A minibinder for a flatworm PWI domain-containing protein

The starting design was a helical minibinder of 68 residues, set against a PWI domain-containing protein from Platyhelminthes. Its second helix lay across the site, with the first and third adding contacts. All structures and binding effects described here came from model predictions and are not experimental results.

The target sequence: MEQRAAKPTLSWLPPSATSSQKPLPPPPEEPHVSRLSTAEKKAVIKRIIEQIPTAKEDLFAYPIDWAIVDSEFVNTRIRPWVDKKIVAYIGESEATLSNFICEQVLEHNPPTKILTEIAMVLDEEAEVFVVKMWRLLIYVIAEKKLGLSV

The starting binder: RERLNLTPEEEERYSAEAARLLEEEMRDIDERYGAGSRRARRLVAFSQFVYSQIREQYGPAAVVEFFQ

Residues numbered up to 68 here are the binder's, and those with higher numbers are the target's. The site had a hydrophobic middle of L97, F100, M120 and V121, bordered by acids such as E92, E94 and D123. The binder covered the middle with L43, F46, F49, V50 and F66, and met the acids with R32, R38 and R42. Each step was compared with the working design, the best one up to that point.

The first step was R42->E. The arginine had formed a salt bridge with target D123, rested against it and V121, and hydrogen-bonded to the backbone of A119 and M120. The variant came out far behind in the prediction, with no reliable placement on the target. Glutamate would probably repel D123, and it could not donate those hydrogen bonds.

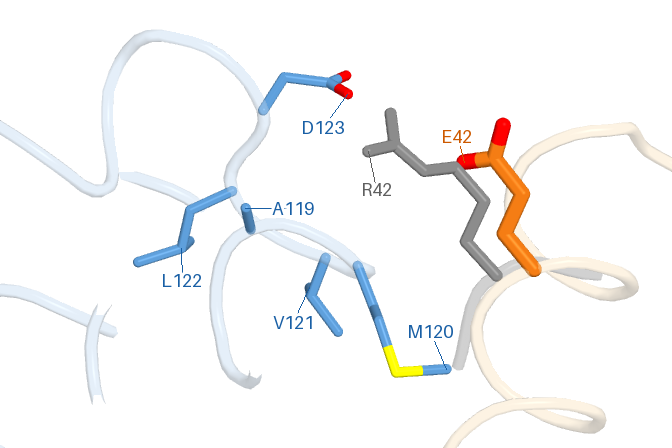
R42->E overlaid on the earlier pose, with the old side chain gray, the new one orange and target residues A119 to D123 blue. In every panel, a dashed line is a polar contact in that particular model; the discussion ignores those that don't recur across predictions.

Next came F66->Y, at a third-helix ring that touched target T96, N99 and F100. The prediction put it far behind, and no binding arrangement could be trusted. The added hydroxyl may have been hard to accommodate against this surface.

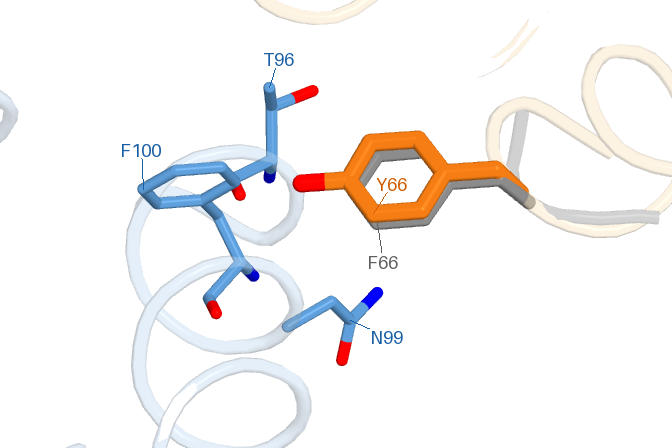
F66->Y overlaid on the earlier pose, beside target T96, N99 and F100.

F46->T replaced the central ring, which lay against target T96, L97, F100, M120 and V121. This variant came out behind. The binder adopted a different pose, with the threonine against E94, presumably because so short a side chain could not cover the hydrophobic patch.

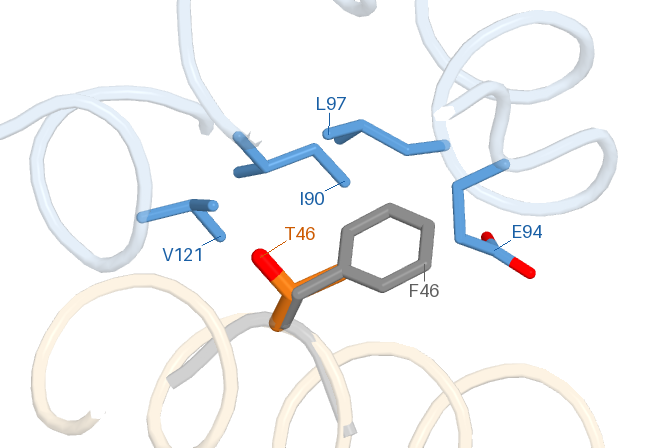
F46->T with the old binder overlaid on the new pose, near target I90, E94, L97 and V121.

One helical turn along, F49->I changed a ring that touched target F100, E117 and M120. It finished far behind in the prediction. The binder shifted and isoleucine reached only M120, suggesting that hydrophobicity was not enough without the ring's reach and flat face.

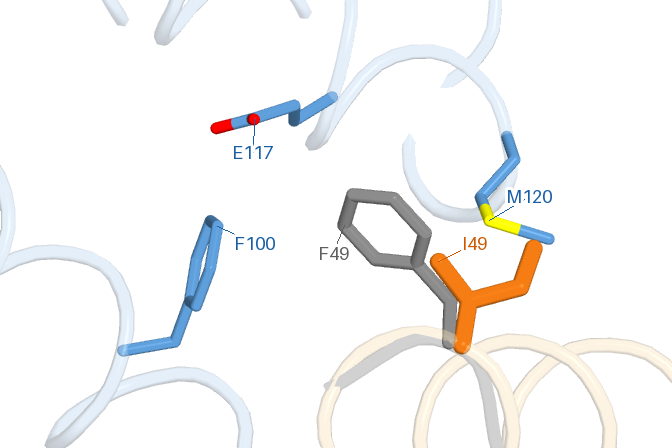
F49->I beside target F100, E117 and M120.

R1->K + R42->H paired a loop residue that had no steady target contact with the arginine that held D123 and the nearby backbone. The pair came out far behind and could not be placed with confidence. Histidine, shorter and mostly uncharged, was the likelier cause, though the replacements were not tested separately.

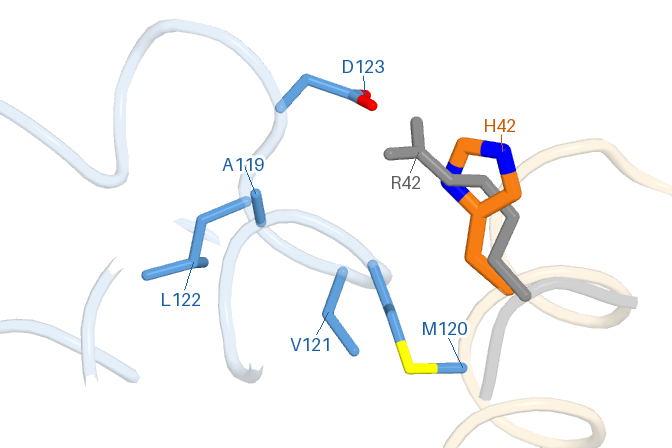
R42->H beside target residues A119 to D123.

E25->Q altered a first-helix glutamate that hydrogen-bonded to target T96 and sat near the like charge of E94. It came out ahead in the prediction and became the working design. Glutamine bonded to both E94 and T96, so the amide probably turned a repulsion into a useful contact. The binder also shifted: R1 gained a salt bridge with E103, while R32 and Y33 lost their contacts with E94.

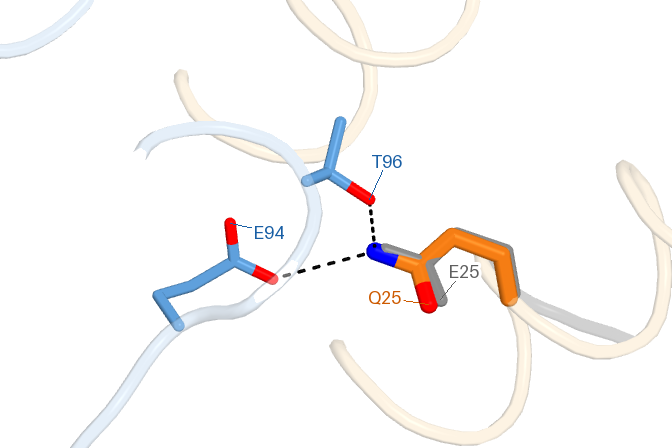
E25->Q beside target E94 and T96.

With Q25 in place, F66->M exchanged the ring lying against target T96, N99 and F100. The variant fell behind. Methionine touched N99, F100 and E103 and made a backbone hydrogen bond with N99, while R1 and Y58 settled against E107 and F67 against T96. These additions apparently did not make up for the fit of the phenyl ring.

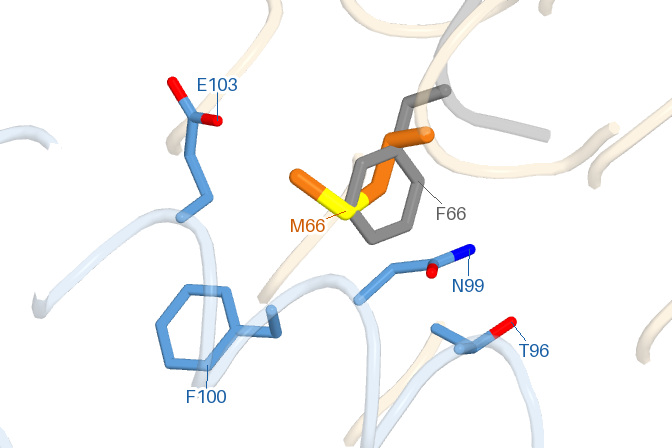
F66->M among target T96, N99, F100 and E103.

In R32->P + Y58->N, the arginine had formed a salt bridge with target E92 and bonded to the backbone of S93, whereas the tyrosine only grazed E107. The prediction left this pair far behind, without a dependable pose. Proline removed the charge and may have disrupted the first helix, but a contribution from N58 could not be excluded.

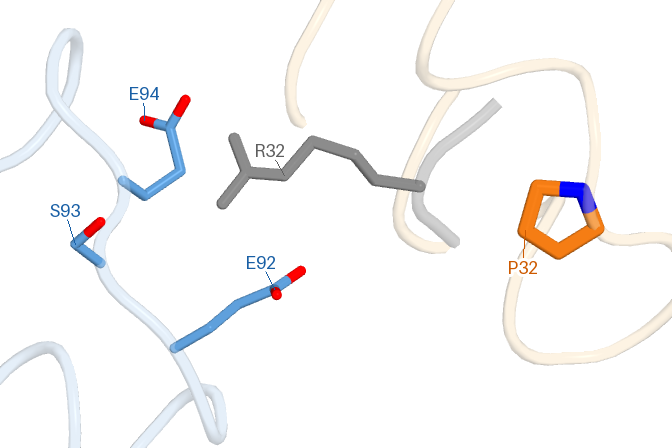
R32->P overlaid on the earlier pose, near target E92, S93 and E94.

F49->Y returned to the ring that met target F100, E117 and M120. This replacement came out ahead and joined Q25 in the working design. Tyrosine gave up the F100 contact but stayed against E117 and M120 and added a hydrogen bond to E117. A ring with a polar tip seemed to suit this border between hydrophobic and acidic surface.

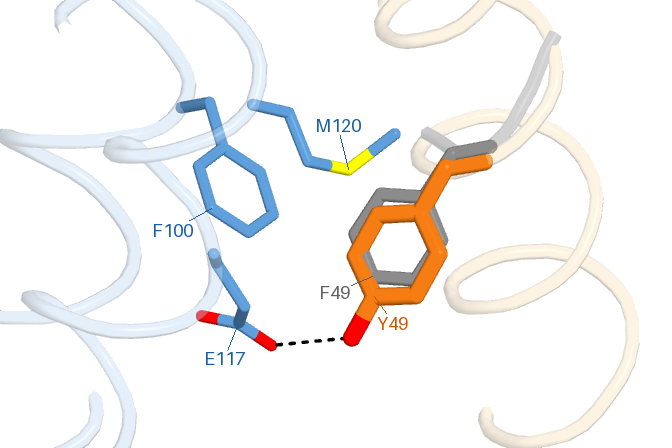
F49->Y beside target F100, E117 and M120.

The next step, R32->F + F46->Y, changed an arginine then paired with both E92 and E94 on the target, along with the central ring on the hydrophobic patch. It landed far behind in the prediction, and its position on the target was uncertain. Lost salt bridges, a buried hydroxyl or both could have been responsible.

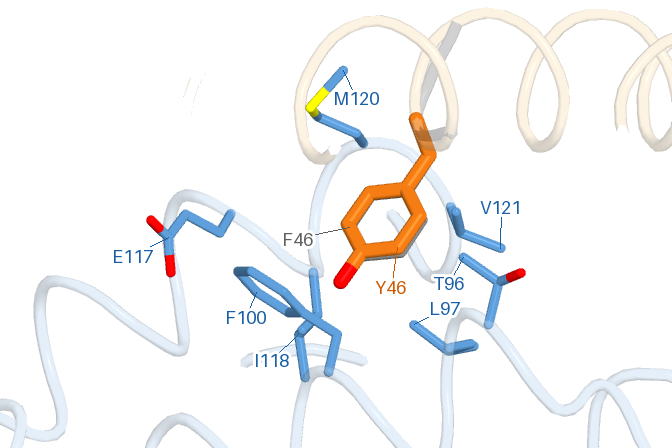
F46->Y overlaid on the earlier pose, among target T96, L97, F100, M120 and V121.

R1->Y + R39->F replaced two arginines. R1 at this stage formed a salt bridge with target E107, and R39 leaned on I90 and bonded to its backbone. The result was about level, so neither replacement was kept. Y1 touched E103, F39 touched I90 and V121, and Y58 gained a hydrogen bond to E107. The new contacts may have roughly offset the lost ones.

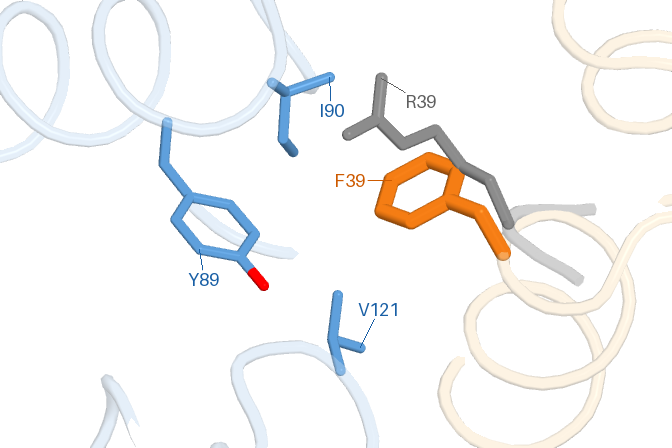
R39->F near target Y89, I90 and V121.

F46->D put an aspartate where the ring had met target T96, L97, F100, M120 and V121. The prediction placed it far behind and offered no convincing pose. Burying a small, charged group in this largely nonpolar patch was probably costly, on top of losing the ring.

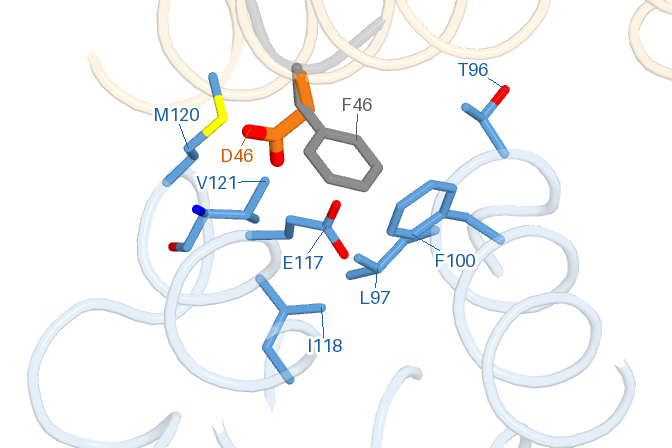
F46->D overlaid on the earlier pose, among target T96, L97, F100, M120 and V121.

Then came Y33->F + R39->L. The tyrosine had touched target I90 and E92 and hydrogen-bonded to the latter, while the arginine had rested on I90 and bonded to its backbone. Together they came out ahead, and both entered the working design. F33 lay against E92 and E94, and L39 kept the contact with I90. Both hydrogen bonds were gone, so the contacts did not readily explain the gain. Leucine may have been a better neighbor for the nonpolar I90, but neither replacement could be credited alone.

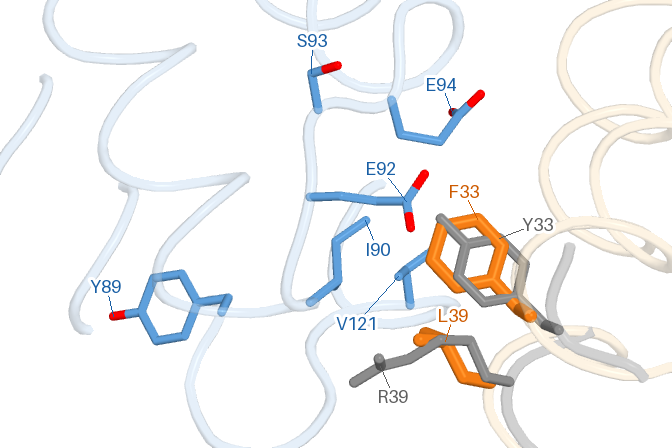
Y33->F + R39->L near target I90, E92, E94 and V121.

R38->Y + S47->D changed an arginine salt-bridged to target D123 and a serine in only faint contact with T96. This variant trailed far behind in the prediction, with no well-defined placement. Removing a positive charge and adding a negative one could each have hurt against so acidic a site.

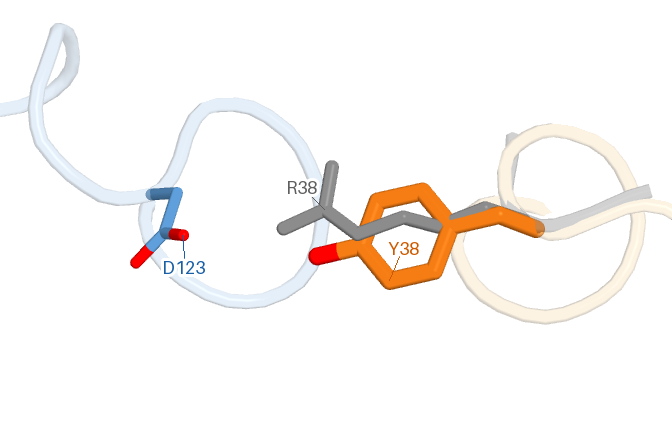
R38->Y overlaid on the earlier pose, beside target D123.

F46->Y + F66->Y added a hydroxyl both to the ring on the central hydrophobic patch and to the ring on target T96, N99 and F100. The pair came out far behind. Y46 kept its neighbors except T96, whereas Y66 traded its packing for a hydrogen bond to the backbone of T96. Elsewhere, F33 reached I90 and R42 lost touch with V121. Since F66->Y alone had been very costly, it might have accounted for this result, and the effect of F46->Y by itself remained unknown.

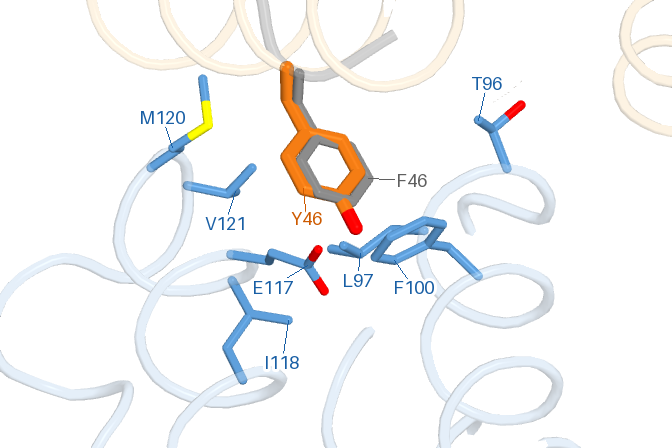
F46->Y among target T96, L97, F100, M120 and V121.

S47->H enlarged the serine that just brushed target T96. The prediction had it roughly even with the working design, and serine stayed. Histidine pressed against T96 and hydrogen-bonded to it, and I29 reached E94, but Q25 lost its bonds to E94 and T96, and F33 left E94. One set of contacts seemed simply to have displaced another.

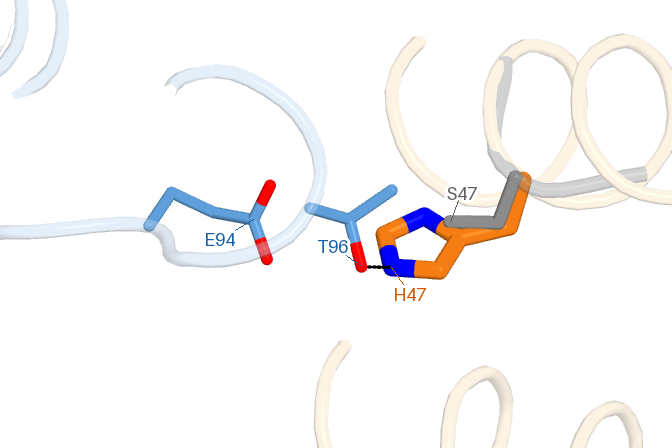
S47->H beside target E94 and T96.

The best design overall carried E25->Q + Y33->F + R39->L + F49->Y. It came out far ahead of the start in the prediction, with a confidently modelled interface.

Its sequence: RERLNLTPEEEERYSAEAARLLEEQMRDIDERFGAGSRLARRLVAFSQYVYSQIREQYGPAAVVEFFQ

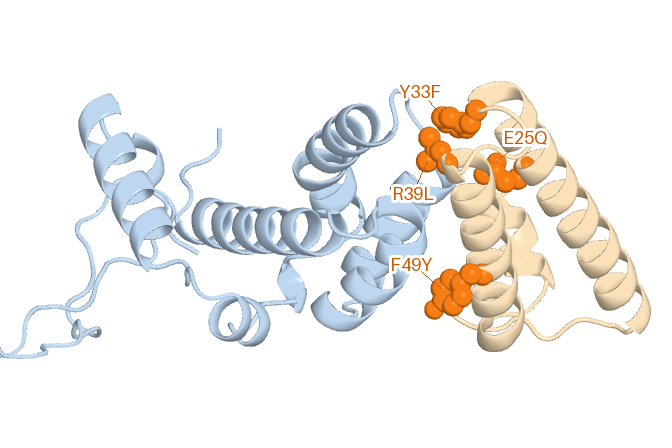
The whole final complex, with the target pale blue, the binder pale orange and the side chains that differ from the start as orange spheres.

The predictions favored a binder with an aromatic center, in which phenylalanines at 46 and 66 covered the target surface around F100, flanked by L43 and V50. At 49 they favored a tyrosine that could lie on M120 and bond to E117. Toward the acidic rim, they favored arginine at 42 for D123 and the nearby backbone, and a neutral amide at 25 for E94 and T96. Arginines at 32 and 38 also appeared useful, though they were only ever changed alongside other residues. Phenylalanine at 33 and leucine at 39 were favored as a pair.

The changes to avoid, by these predictions, were shrinking or charging the central residue at 46, giving up the ring at 49 or 66, adding a hydroxyl at 66, and placing acidic side chains opposite the target's own acids. Extra hydrogen bonds alone did not ensure stronger predicted binding, which seemed to depend just as much on what was given up to make them.